# Fitting a minibinder to the strand edge of a cupin

An exposed β-strand edge asks two things of a binder: backbone groups aligned for hydrogen bonding, and side chains that suit the surfaces on either side. In this target, a cupin domain-containing protein from Streptosporangiaceae, those surfaces mix greasy valine, leucine and methionine with charged arginine and glutamate. A binder has to cover the first group without stranding the second away from water.

Target sequence: EVVTFRHPGGGSARLLVGTDAPAILELWDWRLGPGEHHDGDAHPAGTREMLTVLEGQLTLSVYGRSHVVGPGEAVVFSADRPHRYANEHDEPLRFVMVVTEPPAPPDVLAENPHMTDE

Starting minibinder, 73 residues: MSREREILIRLLLAYLIAEAYDADEVHLRMERDDEKGTFTLNFRTYNDDDDDDDDDYKEGTIVVPFSDFYFLQ

The predicted pose of the binder on its target:
Amino acid sequence: EVVTFRHPGGGSARLLVGTDAPAILELWDWRLGPGEHHDGDAHPAGTREMLTVLEGQLTLSVYGRSHVVGPGEAVVFSADRPHRYANEHDEPLRFVMVVTEPPAPPDVLAENPHMTDE
Amino acid sequence: MSREREILIRLLLAYLIAEAYDADEVHLRMERDDEKGTFTLNFRTYNDDDDDDDDDYKEGTIVVPFSDFYFLQ
């Protein structure tokens, strides 16, 4: 496993499993202490993140809105846009996350379909 | 059913709901009933498929038996 992020309050993100083949598949173990957050940049198109909260309460911000996700709950979202994970509560937050990122397709959209409008 | 397996099942079900509804975002709450041997899935799906207002979501409830996941054993 590889520790990728650390926060001064003890929060961390640990990459437990990852591929670097043409398609990305990653498994993460996230921990955020009270008041901590992590801002995620937009990932390549087609990237999805799926997470489930094990401990605490996660505030997930994406699509211009926020959702609170608690233990026993899971979220899937498109991560090709800015997003944020935050612990806005007084208890430790822990969640596991899977990231999938398909390989960039060949330039298949450059085919010349007859569907060009007129 | 072990806690680890339940975590994997919850992630799998959220993904499958996203695929089945062609949804951009899914929020799933999963409840376990050991007497019935079932999970109850309460979920919302969100799409960004047009220029309409951005809070367009659908809700659903599905009950699945534990036996649907025997292939994970």
């Amino acid at each position: 496993e590889v520790v990728t992020f650390r926060h001064p309050g003890g929060g961390s993100a640990r990459l437990l499993v990852g591929t670097d083949a043409p398609a990305i598949l990653e498994l993460w173990d996230w921990r955020l202490g009270p008041g901590e957050h992590h801002d995620g940049d937009a990932h390549p198109a087609g990237t999805r993140e799926m997470l489930t909260v094990l401990e605490g309460q996660l505030t997930l911000s994406v699509y211009g809105r926020s959702h609170v996700v608690g233990p026993g709950e899971a979220v899937v979202f498109s991560a090709d846009r800015p997003h944020r994970y935050a612990n806005e509560h007084d208890e430790p937050l822990r969640f596991v996350m899977v990231v999938t990122e398909p390989p960039a397709p060949p330039d298949v959209l450059a085919e010349n379909p007859h569907m060009t409008d007129e | 059913m072990s806690r680890e397996r339940e975590i994997l099942i919850r992630l799998l079900l959220a993904y499958l709901i996203a695929e089945a509804y062609d949804a951009d975002e899914v929020h799933l709450r999963m409840e376990r009933d050991d007497e019935k041997g079932t999970f109850t899935l309460n979920f919302r799906t969100y799409n960004d498929d047009d220029d309409d207002d951005d809070d367009d979501y659908k809700e659903g409830t599905i009950v699945v038996p534990f036996s649907d996941f025997y292939f994970l054993q």

All structures and binding outcomes here were computational estimates, and none was measured.

In the starting model, the binder's first strand, residues 24 to 30, paired with the backbone of target Ser78, Val76, Ala74 and Gly72. Its first helix lay across target Met50, Thr52 and Leu54, and an acidic loop reached target Arg81. Each candidate was made from the running best, and changes always refer to binder residues.

## The helix face and the paired strand

Asp24Met + His27Phe + Leu28Asn + Asp48Glu ranked lower than the starting design. The backbone pairing survived, but binder Phe27, lacking histidine's ring nitrogens, lost the hydrogen bond to target Glu73. Binder Glu48 also failed to keep the salt bridge to target Arg81. These losses may have outweighed a new hydrogen bond from binder Tyr57 to target Arg65.

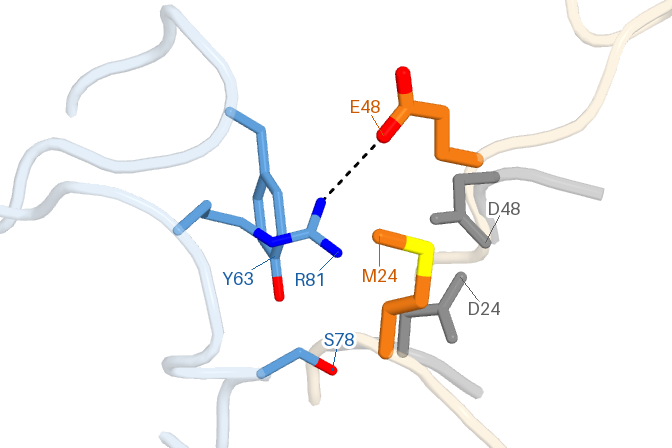
Asp24Met and Asp48Glu near target Tyr63, Ser78 and Arg81, with old side chains gray, new ones orange and target residues blue. In every panel, a dashed line is a polar contact in that particular model; the text goes by what most predictions agree on, which may be fewer bonds.

Arg3Pro + Ile7Val + Leu11Lys + Asp48Glu was predicted to be severely damaging. No reliable bound arrangement emerged, leaving only the old contacts as clues. Binder Leu11 had rested against target Met50, Leu51 and Thr52, where lysine would probably have had to bury an unpaired charge.

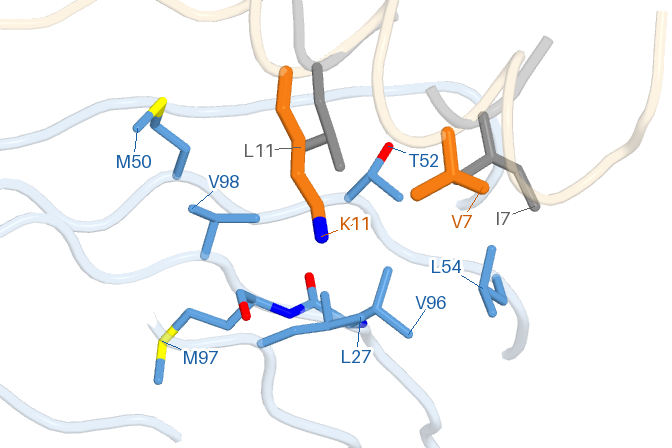
Leu11Lys and Ile7Val beside target Met50, Thr52, Leu54 and Val96.

With Tyr15Pro + Ala23Gly, the ranking hardly moved, and the starting design stayed the running best. Binder Pro15 touched target Met50, as tyrosine had. Target Arg48 lost its hydrogen bond to binder residue 23 and its salt bridge to binder Glu19, but new packing, including binder Ala14 against target Val76, may have compensated.

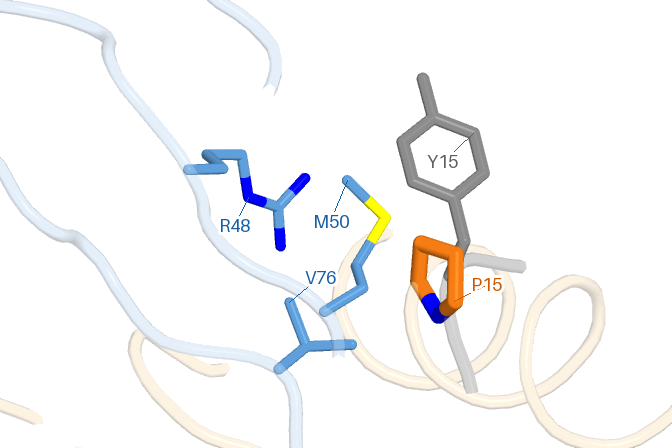
Tyr15Pro with target Arg48, Met50 and Val76.

Arg10Asp + Glu25Asn ranked far lower, and the binder could not be placed with confidence. Its Arg10 had hydrogen-bonded to target Thr52 while lying along Gly72, Glu73 and Ala74. A short, negative aspartate seemed a poor fit beside that glutamate, although the second change also removed the charge that had paired with target Arg65.

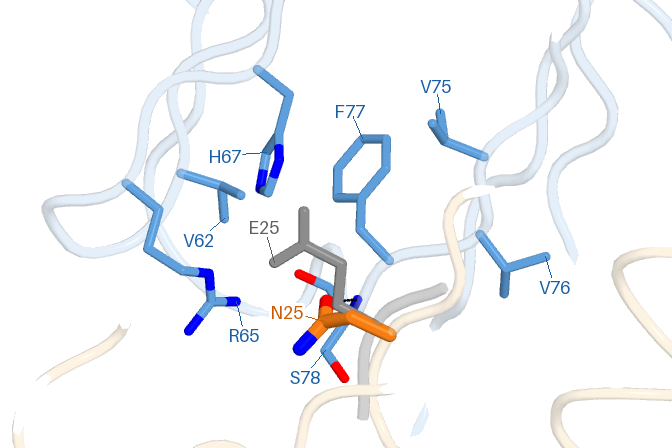
Glu25Asn among target Arg65, His67 and Phe77.

Ile7Val + Glu19Asp was predicted to be tolerated, but was not carried forward. Both side chains became shorter while keeping their chemistry: binder Val7 still met target Leu54, and binder Asp19 still formed a salt bridge with target Arg48. The lost backbone hydrogen bond from binder Ala23 to that arginine apparently mattered little.

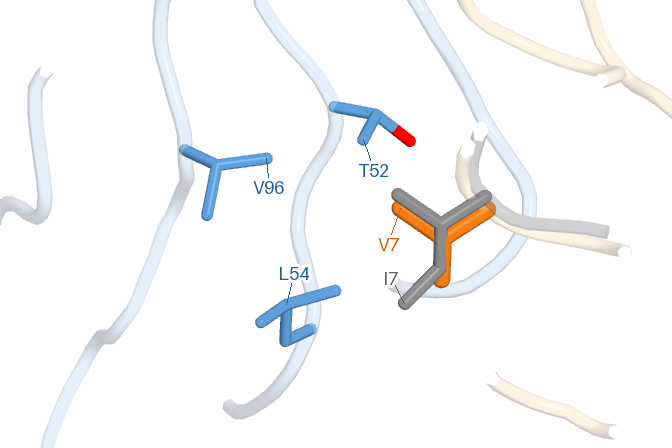
Ile7Val beside target Thr52, Leu54 and Val96.

Asp24Thr + Glu25Lys ranked about level with the running best and did not replace it. Binder Thr24 kept its backbone pairing with target Ser78, and Lys25 still reached target His67 and Phe77. The salt bridges to target Arg65 and Arg81 both disappeared, suggesting that neither was essential in this design.

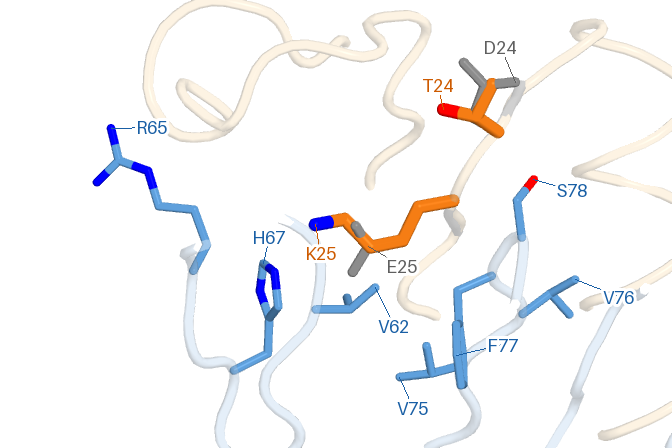
Glu25Lys and Asp24Thr near target Arg65, His67, Phe77 and Ser78.

For Ile7Met + Leu11Gln, the prediction was severely damaging, with no dependable model of the complex. Methionine kept binder position 7 hydrophobic, whereas glutamine brought a polar amide to the position that had covered target Met50, Leu51 and Thr52. Even uncharged polarity may therefore have been costly there, though Met7 could have contributed.

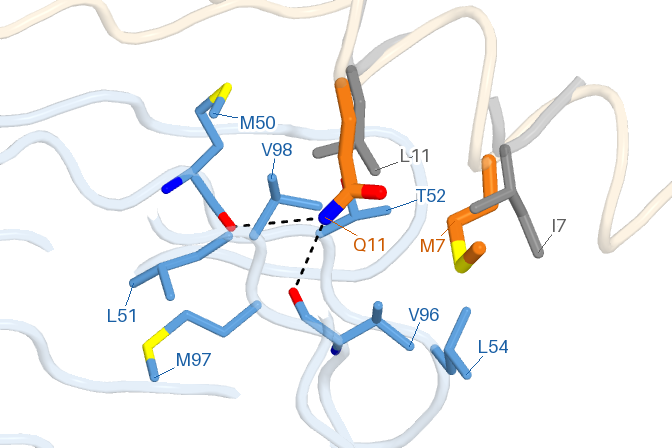
Leu11Gln and Ile7Met with target Met50, Leu51, Thr52 and Leu54.

Arg10Asn + Arg29Asn ranked much lower. Binder Asn10 hydrogen-bonded to target Thr52 and the Gly72 backbone, but lacked arginine's packing along Gly72 to Ala74. Binder Asn29 still touched target Glu73. The likely costs were the lost packing and the removal of positive charge around that glutamate.

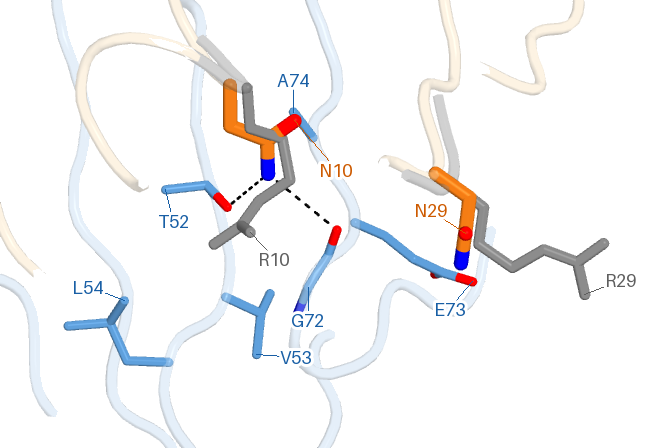
Arg10Asn and Arg29Asn around target Thr52, Gly72, Glu73 and Ala74.

Arg10Lys + Glu19Ala + Leu28Gln + Met30Val was predicted to be highly damaging and yielded no trustworthy placement. Lysine retained the charge of binder Arg10 without its flat guanidinium group, and Ala19 could not form a salt bridge with target Arg48. With two residues of the paired strand also altered, the cause remained unresolved.

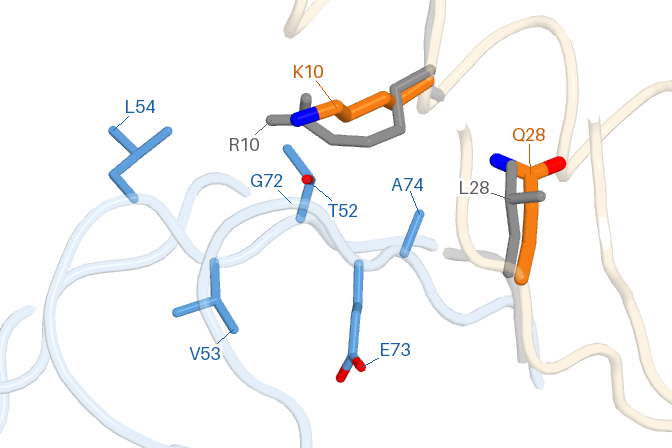
Arg10Lys and Leu28Gln near target Thr52, Glu73 and Ala74.

Leu11Lys + Glu25Asn ranked far below the running best. The model again found no convincing complex with lysine replacing the binder leucine that had lain against target Met50. Lost hydrophobic packing was a plausible cause, but this candidate could not separate it from the change at position 25.

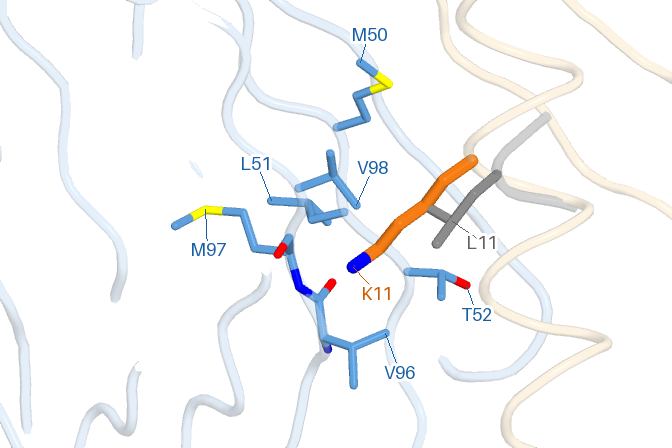
Leu11Lys, laid onto the earlier design's pose, beside target Met50, Leu51 and Thr52.

Ile7Glu + Ala14Trp was predicted to be very damaging, and its bound position was uncertain. Glutamate put a charge where binder Ile7 had met target Leu54. Binder Ala14 had only grazed target Ala74 and Val76, and the space there may have been too small for tryptophan.

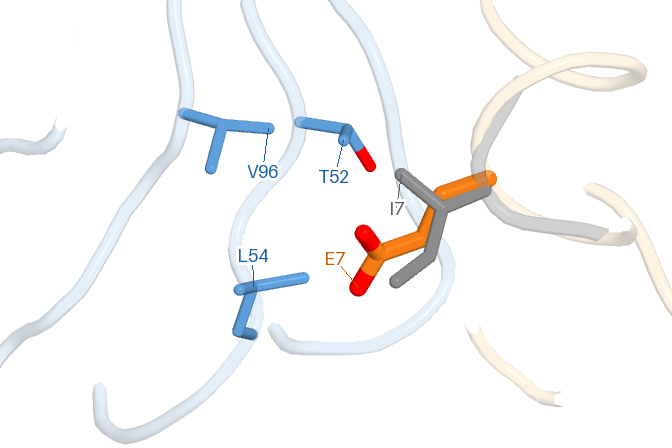
Ile7Glu, laid onto the earlier design's pose, near target Thr52, Leu54 and Val96.

Ala14Val + Tyr15Asp ranked higher and became the running best. Binder Val14 settled against target Ala74, Val75 and Val76, apparently filling space that alanine had left. Binder Asp15 stayed in contact with target Met50 and took over the salt bridge to target Arg48 from binder Glu19, while binder Ala23 lost its bond to that arginine. Binder Val26, His27 and Tyr46 gained packing on target Val76, Val69 and Arg65, respectively. The closer hydrophobic fit, the relocated charge pair or both could have explained the gain.

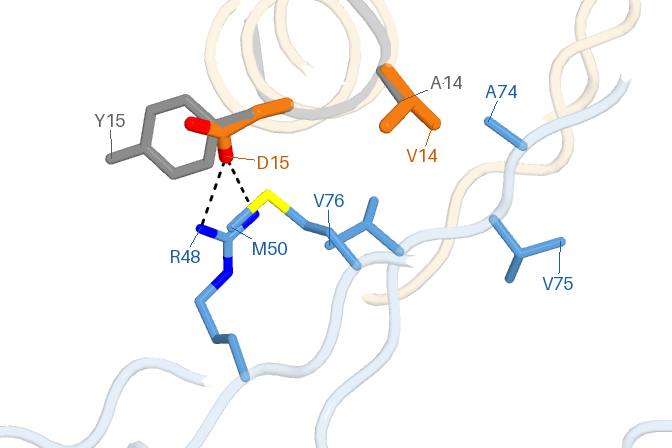
Ala14Val and Tyr15Asp with target Arg48, Met50 and Ala74 to Val76.

## The strand's side chains and their neighbours

Glu25Ala + Val26Tyr ranked far lower than the new running best. Binder Ala25 gave up the salt bridge to target Arg65, the hydrogen bond to His67 and close packing on Phe77. Binder Tyr26 preserved both pairing and packing with target Val76. The lost contacts pointed to position 25, though tyrosine's bulk might also have strained the fit.

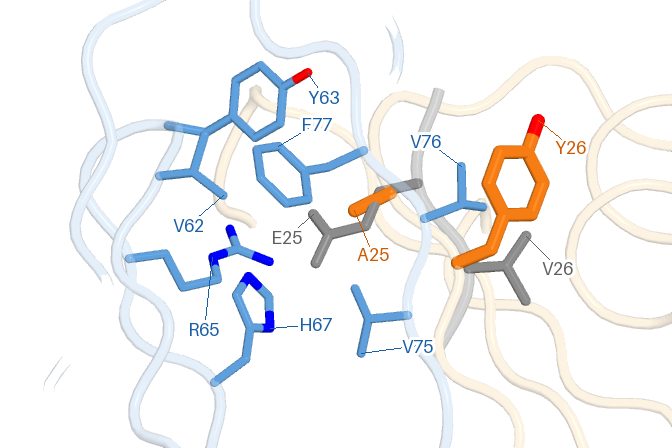
Glu25Ala and Val26Tyr among target Arg65, His67, Val76 and Phe77.

Arg10Asp + Asp24Glu + Leu28Ile + Tyr46Leu was predicted to be severely damaging. No credible complex was obtained, just as when aspartate had previously replaced binder Arg10 beside target Glu73. This candidate also removed the binder's Tyr46 ring, which had leaned on target Arg65 and His67.

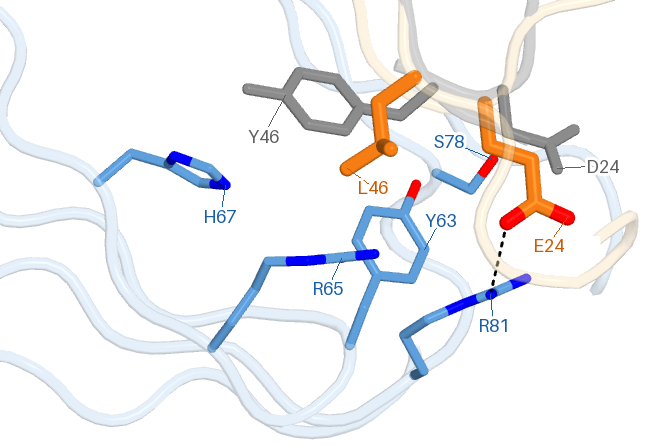
Asp24Glu and Tyr46Leu near target Tyr63, Arg65, His67 and Ser78.

Glu25Asn + Asp55Asn was predicted to be advantageous, and both changes were carried forward. Binder Asn25 hydrogen-bonded to target Arg65, His67 and the Val76 backbone and touched Tyr63, while binder His27 gained contact with target His67. An amide can donate as well as accept hydrogen bonds, which may have repaid the lost salt bridge. Binder Asn55 made no consistent target contact, but its effect could not be excluded. Although the background differed, this result suggested that Glu25Asn had earlier been dragged down by its partners at positions 10 and 11.

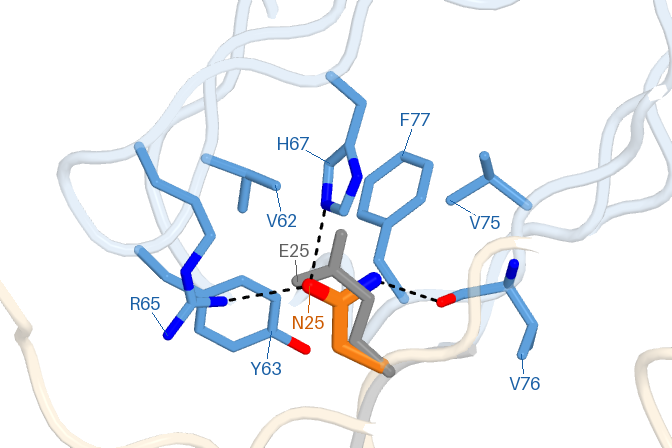
Glu25Asn with target Tyr63, Arg65, His67 and Val76.

With Arg10Lys + Asp15Pro, the design ranked much lower. Binder Lys10 only brushed the surface around target Thr52, suggesting that positive charge alone could not replace arginine. Binder Pro15 still met target Met50 but lost the Arg48 salt bridge, and binder Asn25 lost its hydrogen bond to target Arg65. Proline had been tolerated at position 15 earlier, although it had not then displaced a charge pair.

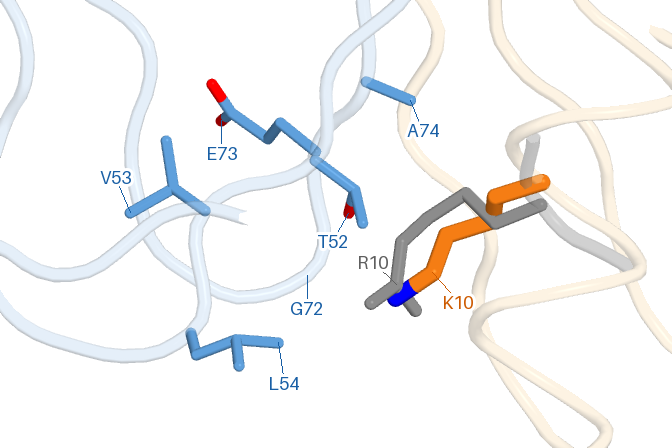
Arg10Lys beside target Thr52, Gly72, Glu73 and Ala74.

## The helix, the second strand and the acidic loop

Arg3Ser + Leu11Ala + Leu28Phe + Tyr46Phe was predicted to be highly damaging. Binder Ala11 reached target Thr52 but no longer Met50 or Leu51, and neighbouring Arg10 lost packing on target Glu73 and Ala74. Binder Phe46 traded target Arg65 for Val75, and binder Phe28 added packing on target Ala74. The new aromatic contacts seemingly could not offset a more loosely seated helix.

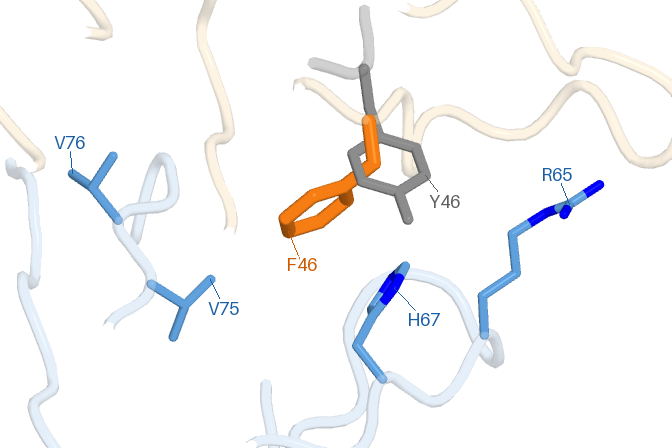
Tyr46Phe among target Arg65, His67, Val75 and Val76.

Ile7Thr + Arg10Tyr + Leu11Met + Tyr46Gly ranked far lower, without a well-defined bound structure. It altered the helix residues covering target Met50, Thr52 and Leu54 and deleted the side chain that had rested on target Arg65 and His67. No single change could be blamed.

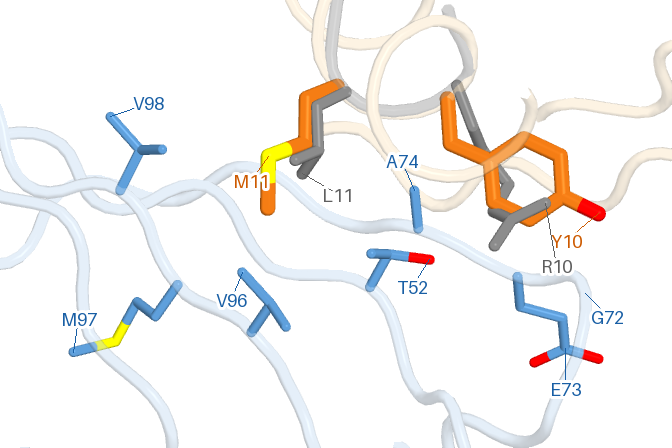
Leu11Met and Arg10Tyr near target Thr52, Glu73 and Val96.

Leu28Met + Asn47Tyr + Asp51Pro + Asp54Pro ranked higher and became the running best. Binder Met28 kept the backbone pairing with target Ala74, and Pro51 had no persistent target contact. The backbones of binder Tyr47 and Pro54 hydrogen-bonded to target Arg65, while target Tyr63 gained packing from binder Pro54 and a backbone hydrogen bond from binder Asp48. In exchange, binder Asp24 and Asn25 lost contacts with that tyrosine, and Arg10 lost packing on target Ala74. Proline restricts backbone motion, so a stiffer loop with less crowded negative charge may have settled more readily on the target.

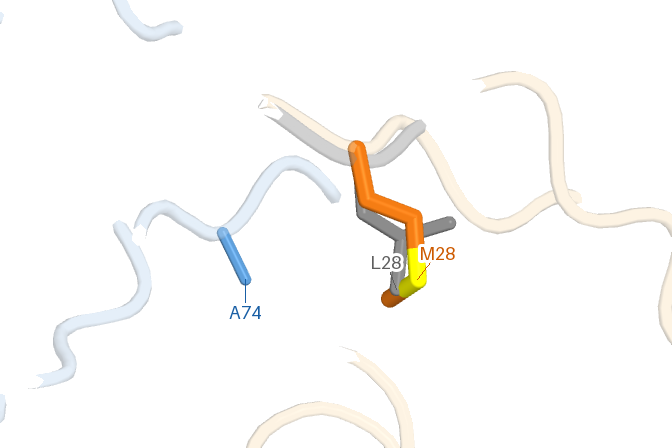
Leu28Met beside target Ala74.

## The whole interface

That candidate was the overall best, ranking far higher than the start with a confidently predicted interface. It carried Ala14Val + Tyr15Asp + Glu25Asn + Leu28Met + Asn47Tyr + Asp51Pro + Asp54Pro + Asp55Asn.

Final sequence: MSREREILIRLLLVDLIAEAYDADNVHMRMERDDEKGTFTLNFRTYYDDDPDDPNDYKEGTIVVPFSDFYFLQ

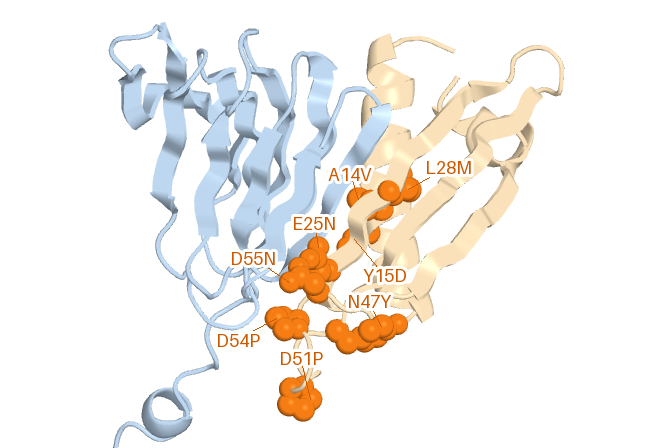
The final complex, with the target pale blue, the binder pale orange and side chains that differ from the start as orange spheres.

Because changes always came in groups, preferences at single positions remained inferences. On the binder's helix, the predictions favored arginine at 10 against target Thr52 and Glu73, and leucine at 11 against target Met50. Every candidate that replaced either ranked far lower. They also favored isoleucine or valine at 7 for target Leu54, and valine at 14 over target Ala74 to Val76 together with aspartate at 15 for target Arg48.

Along the binder's strand, the predictions favored backbone pairing through positions 26, 28 and 30, asparagine at 25 to hydrogen-bond with target Arg65 and His67, and histidine retained at 27. Beyond it, they favored keeping binder Tyr46 and a proline-containing loop against target Tyr63 and Arg65, with binder Asp48 bridging target Arg65 and Arg81. They argued against polar or undersized residues at binder position 11, negative charge at 7 or 10, a very bulky residue at 14, and a side chain at 25 unable to form hydrogen bonds.